Editing a nanobody against a Microbacterium excisionase

A phenylalanine on a short beta strand sits at the heart of this site, flanked by a loop and by acidic side chains. It belongs to the target, an excisionase family DNA binding protein from Microbacterium, and the binder is a nanobody. Every structure here, and every gain, loss or tie, is a computational estimate rather than a measurement.

Target sequence: MTNTSTGKANADERRLLTPAEVAAKLGVTENALAIWRYYRRGPNFFKLGRAVRYDALEVEQFKEDNAQICRHDIRNLRRR

Starting nanobody: QVQLQESGGGLVQAGGSLRLSCAASGRTSSLYVMGWFRQAPGKEREFVATVLLRHGLTVYADFVKGRFTLSRDNAKNMVYLQMNSLKPEDTAVYYCGAAGRGGDVSRPEDYDYWGQGTQVTVSS

Modelled complex:
């Protein structure tokens, strides 16, 4: 009977990110993230107790949407 | 459009159990969270429990203290709230809520869709 489970727990923890980790990934401050949360902008988040957490997949989706914002700007130029 | 329908409420004696169900229909693939709130007369709608549908994480209000368990069946777009060790203070209308984006899971204002509610009454 073995009780070794550290690898699995680490994978689950890495899939949830803190605001500090997200700020670093996005090149913004944690304060910017807090403002985004208040205005419903930025990556999807949730609170777990008092802690704010982000699903890493939601952060990647937000990064893709930022690339689409750049494409939206190109789209607006085309419609001129 | 997402529609939510609660069921499973009723009258139960203190110490008893009930299982609430919430069925989601419509554009359910866009949902991020589904969960339960409750509202007693004269009080604000209070967070009970929610699940992050893609991640699978469940979050409970502190007062639950292990008495309630939230589970889900993604294939049927159902969530269930098993309520054990019920107390008279659990008496309320229970609402199923859902959202297509994340937020503060304890805030009713962060949920986009609501059911009509199901009454739970716990007698002493």

Numbering runs sequentially along each chain, with no antibody scheme. That phenylalanine is target F46. At the start, the binder's CDR1 loop lies against target N44 and E58, CDR2 covers L16, F46, L48 and D55, and CDR3 runs along N44, F45 and K47. Each trial edits the binder and is compared with the incumbent, the best design so far.

Trial 1. Y32N, in CDR1, is predicted to bind far better. The tyrosine lay against target N44 and E58, whereas the smaller asparagine rests on F46, and binder L52 gains contact with target L16. Removing the ring may let the loops settle more comfortably around F46. N32 is carried forward.

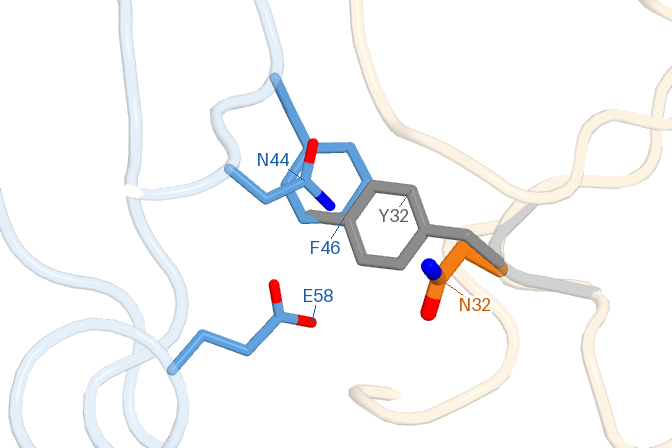
Y32N with target N44, F46 and E58, the old binder laid onto the new pose; in close-ups the old side chain is gray, the new one orange and target residues blue. Only one of the repeated predictions is pictured each time, with dashes for its possible hydrogen bonds; a bond that most other predictions lack is treated as absent in the text.

Trial 2. V33F in CDR1 and D104E in CDR3 together rank far lower. Binder V33 sat on target F46, but the phenylalanine only grazes N44, while the glutamate keeps target K47 and adds F45. The binder shifts, losing the salt bridge from its R54 to target E58 and the hydrogen bond from its H55 to target D55. Either larger side chain could be displacing it, and both are dropped.

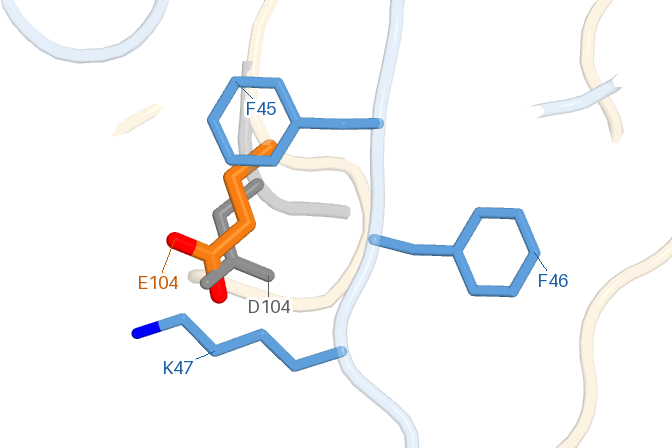
D104E with target F45, F46 and K47, the old binder laid onto the new pose.

Trial 3. With G102Q in CDR3, predicted binding is much weaker. The glycine's backbone hydrogen-bonded to target N44. Glutamine instead lies against N44, F45 and F46 and bonds to the F45 backbone, while binder L52 loses target L16. In this setting, the added side chain may gain local contacts at the expense of the fit elsewhere. The incumbent stays.

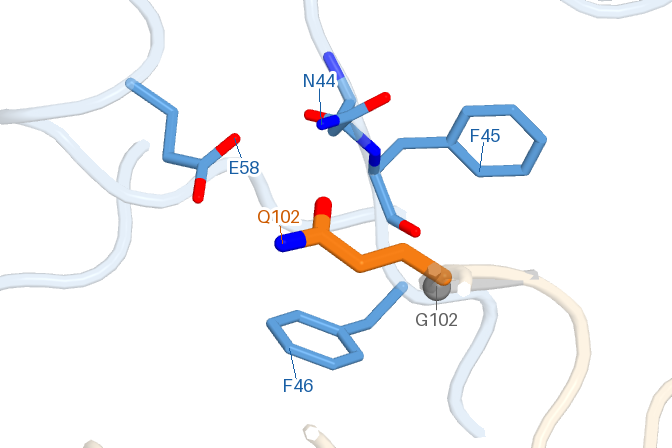
G102Q with target N44, F45, F46 and E58.

Trial 4. The CDR3 pair G102S and V105D is computed to be strongly unfavorable. The variant cannot be placed reliably, so only the old contacts offer clues. Besides the bond from binder G102 to target N44, V105 paired its backbone with target K47 and leaned on L48. A charge beside that leucine is a plausible liability, though the serine could also be responsible. Neither is kept.

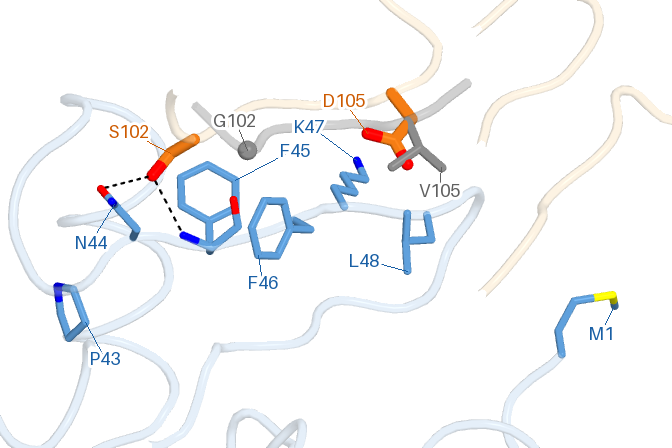
G102S and V105D with target N44, F45, F46, K47 and L48.

Trial 5. G56P and T58S, both in CDR2, leave the ranking about level. Binder position 56 has no lasting contact before or after, and the serine gives up only the threonine's glancing touch on target T2 and N3. These positions appear peripheral, and the incumbent stands.

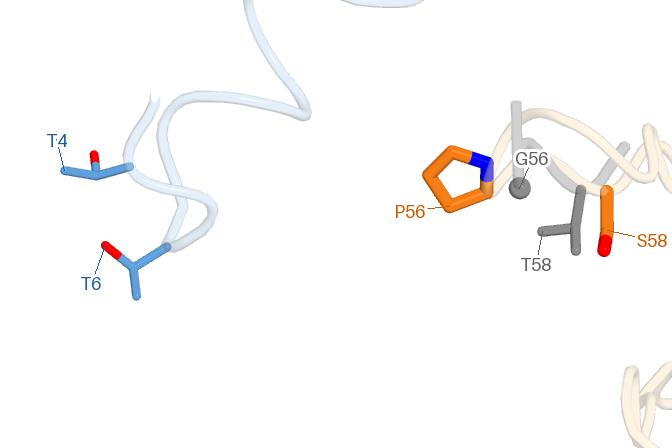
G56P and T58S with target T4 and T6.

Trial 6. R101Y with D104L, both in CDR3, is predicted to bind far worse. The arginine only brushed target R40 and N44, whereas tyrosine lies along that loop and hydrogen-bonds to the backbone of R41, G42 and P43. Leucine keeps target K47 and adds G49, but removes a negative charge beside the lysine. The pose moves, and binder H55 loses target R14 and D55. The new CDR3 contacts seem to come at CDR2's expense, and the pair is discarded.

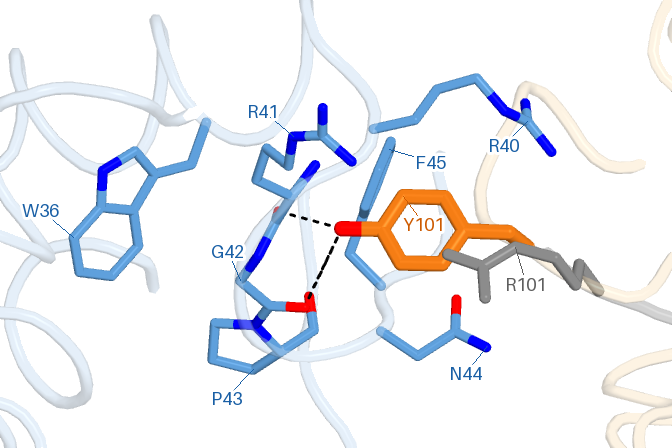
R101Y with target R40, R41, G42, P43, N44 and F45.

Trial 7. H55Y, in CDR2, ranks lower. Histidine nestled among target R14, L16, F46 and D55. Tyrosine still hydrogen-bonds to D55 but now lies against R15 and L16, and binder L52 loses target L16. The longer ring probably fits this space less well, so the histidine remains.

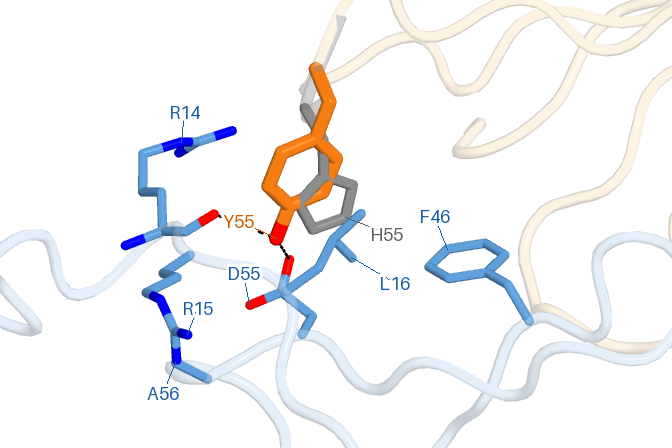
H55Y with target R14, R15, L16, F46 and D55.

Trial 8. Predicted binding is stronger with N32R in CDR1 and S106E in CDR3. Arginine keeps the contact with target F46 and adds a salt bridge to E58, while binder R54 switches its own bridge from target E58 to D55. The glutamate just reaches target G49, where serine had no stable contact. Pairing each acidic residue with its own arginine is an appealing explanation, but the edits are not tested separately. Both enter the incumbent.

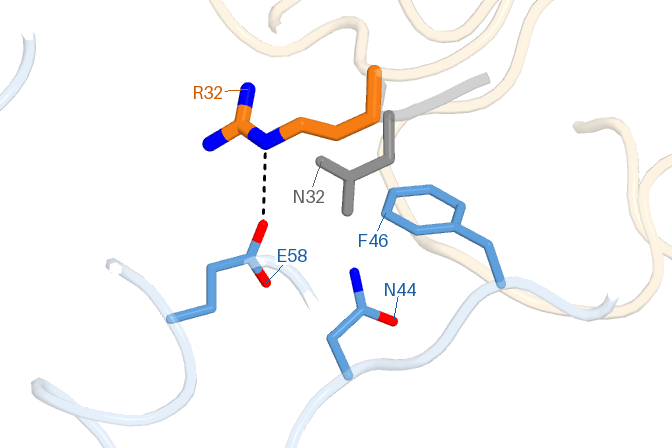
N32R with target N44, F46 and E58.

Trial 9. G102Y and D110S, in CDR3, are computed to be highly unfavorable. Binder G102 had bonded to target N44 and D110 lightly touched target R40, but the variant has no trustworthy pose. A bulky ring may crowd the target's loop, or the lost negative charge may matter. The incumbent is unchanged.

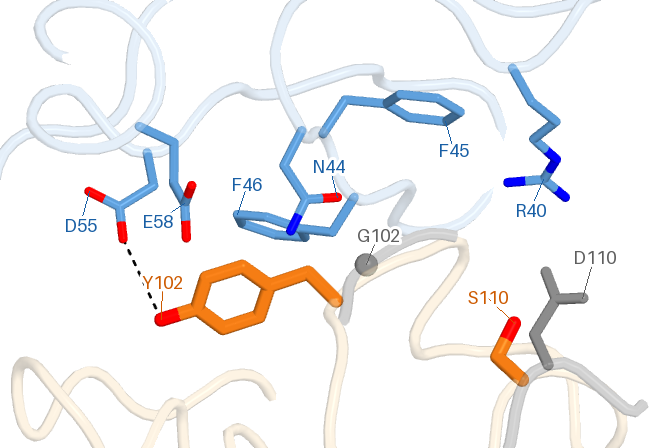
G102Y and D110S with target R40, N44, F45 and F46.

Trial 10. L57E, in CDR2, makes no real difference to predicted binding. The leucine skimmed target L16 and L48, and the glutamate rests against L16. Tolerance of a charge suggests that this position sits at the rim of the hydrophobic patch. The edit is not adopted.

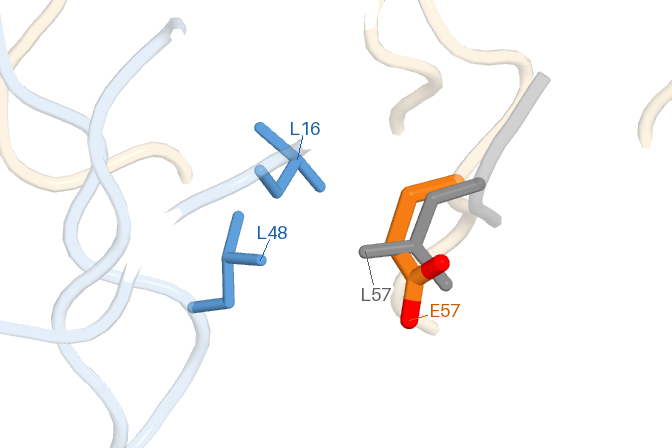
L57E with target L16 and L48.

Trial 11. R32F in CDR1 plus R107Y in CDR3 ranks far lower. Phenylalanine spreads over target N44, F45, F46 and E58 but cannot form the arginine's salt bridge. Binder V33 loses target F46 and binder L52 loses target L16 and L48, although binder L57 and R101 pick up contacts. Position 107 stays clear of the target, so suspicion falls on the ring at 32, without proof. Both arginines stay.

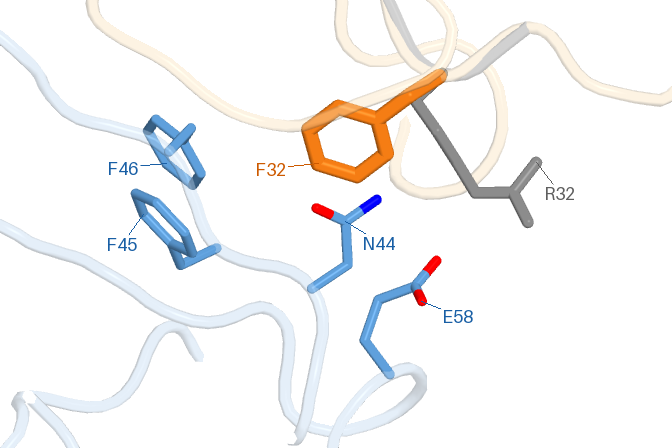
R32F with target N44, F45, F46 and E58, the old binder laid onto the new pose.

Trial 12. R54L in CDR2 and R101E in CDR3 are computed to be roughly neutral. Leucine trades the salt bridge with target D55 for contact with R14, whose backbone gains a hydrogen bond from binder H55. Position 101 goes from grazing target N44 to touching R80. The bridge may be dispensable, or the changes may cancel. The incumbent holds.

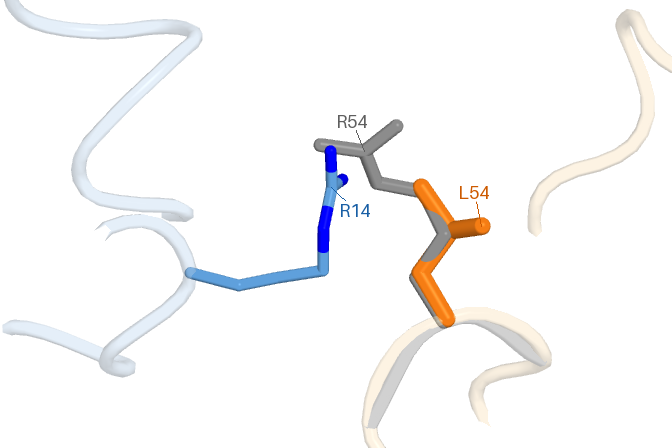
R54L with target R14, the old binder laid onto the new pose.

Trial 13. A99I with G102Q, both in CDR3, is predicted to bind better. Neither residue at 99 steadily touches the target. Glutamine again replaces the glycine's bond to target N44 with one to the F45 backbone, but now lies against R40, N44 and F45, clear of F46. Binder V105 gains target F46, and binder R54 gains target L57. Since G102Q alone ranked far lower in trial 3, its effect seems to depend on context: I99 may reshape the loop, or R32 and E106 may have changed the fit. Both edits are carried forward.

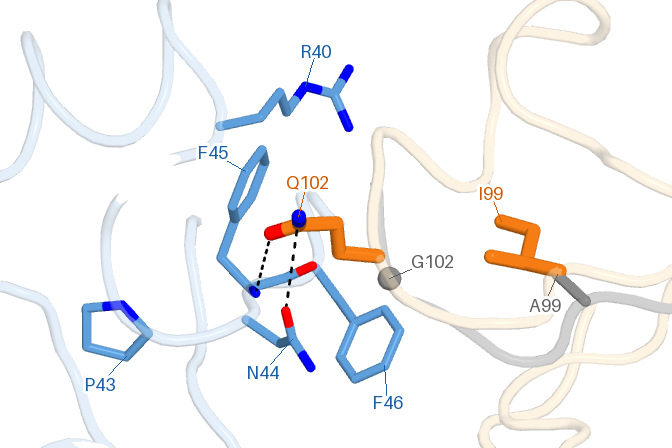
G102Q and A99I with target R40, P43, N44, F45 and F46.

Trial 14. L52N in CDR2 and G103D in CDR3 make predicted binding much weaker. No dependable pose emerges. Binder L52 covered target L16, F46 and L48, a greasy patch ill suited to asparagine, and G103 paired its backbone with target F45 and K47, where a side chain may not fit. Either could explain the drop, and neither is retained.

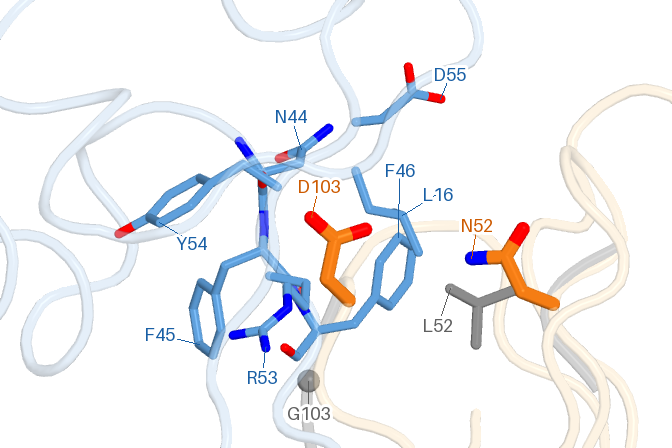
G103D and L52N with target L16, N44, F45 and F46, the variant laid onto the earlier design's pose.

Trial 15. R32Y, restoring the starting CDR1 residue, is computed to be unfavorable. Tyrosine still touches target F46, but its link to E58 is a hydrogen bond instead of a salt bridge, and binder V105 loses target F46. This single edit supports arginine over tyrosine, perhaps for both its charge and its flexibility. R32 stays.

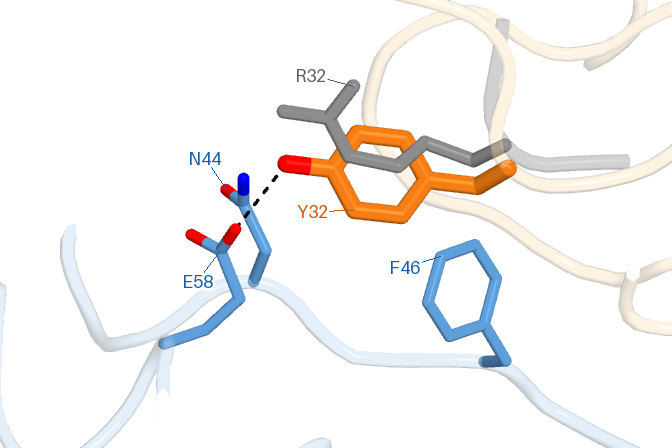
R32Y with target N44, F46 and E58.

Trial 16. H55G in CDR2 with Q102N in CDR3 ranks far lower. Glycine forfeits the histidine's hold on target R14, L16 and D55. The shorter asparagine hydrogen-bonds to target R40 and N44 but no longer to the F45 backbone. The binder shifts, and its R54 leaves target L57. Losing the histidine looks costly, though the two effects cannot be separated. The incumbent is kept.

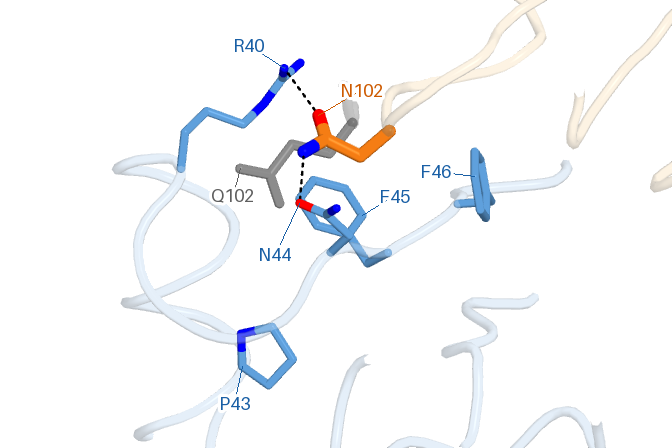
Q102N with target R40, N44, F45 and F46.

Trial 17. Predicted binding is essentially unchanged by V59S in CDR2 and E106R in CDR3. Serine loosens the contact with target L48, which binder L57 takes up. Arginine rests against target G49 without the glutamate's hydrogen bond to its backbone. The tolerated reversal suggests that charge at 106 matters little. Neither edit is taken.

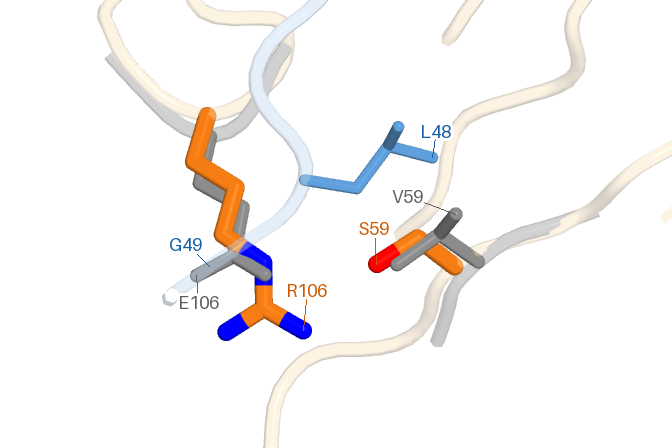
E106R and V59S with target L48 and G49.

Trial 18. R54V, in CDR2, ranks about the same. The arginine bridged to target D55, touched L57 and bonded to the R14 backbone, but also sat near R14's positive charge. Valine simply leans on R14, while binder R32 now lies near that charge and binder V105 loses target F46. As in trial 12, the bridge appears to bring little net benefit. The incumbent remains.

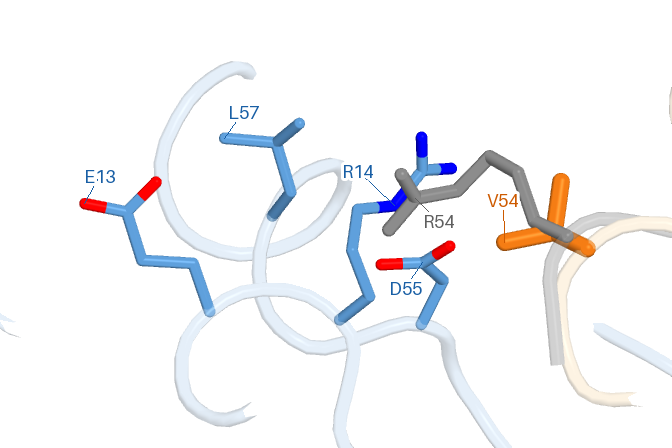
R54V with target E13, R14, D55 and L57.

The best design overall comes from trial 13. It carries Y32R, A99I, G102Q and S106E, has a confidently modelled interface, and is predicted to bind far better than the start.

Final nanobody: QVQLQESGGGLVQAGGSLRLSCAASGRTSSLRVMGWFRQAPGKEREFVATVLLRHGLTVYADFVKGRFTLSRDNAKNMVYLQMNSLKPEDTAVYYCGAIGRQGDVERPEDYDYWGQGTQVTVSS

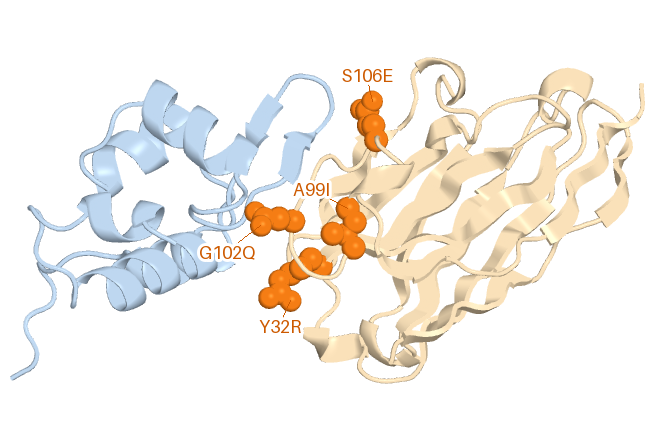
The whole final complex, with the target pale blue, the binder pale orange and the side chains that differ from the start as orange spheres.

The predictions favor a binder that covers target L16, F46 and L48 with modest hydrophobic side chains, here V33, L52 and V105, and pairs its CDR3 backbone with target F45 and K47 through G103 and V105. At binder position 32 they favor arginine, which touches target F46 and bridges to E58, and at 55 a histidine bonded to target D55. Glutamine at 102 is favored only in the later design, alongside I99, R32 and E106. Binder positions 54, 56 to 59 and 106 tolerate the substitutions tried.

They disfavor aromatic rings at binder position 32 and tyrosine at 55. On the less certain evidence of paired edits, they also argue against bulk at 33, polar or charged residues at 52, 103 and 105, and replacing D104 beside target K47. Above all, they favor keeping the loops seated together around target F46 over adding contacts at any one position.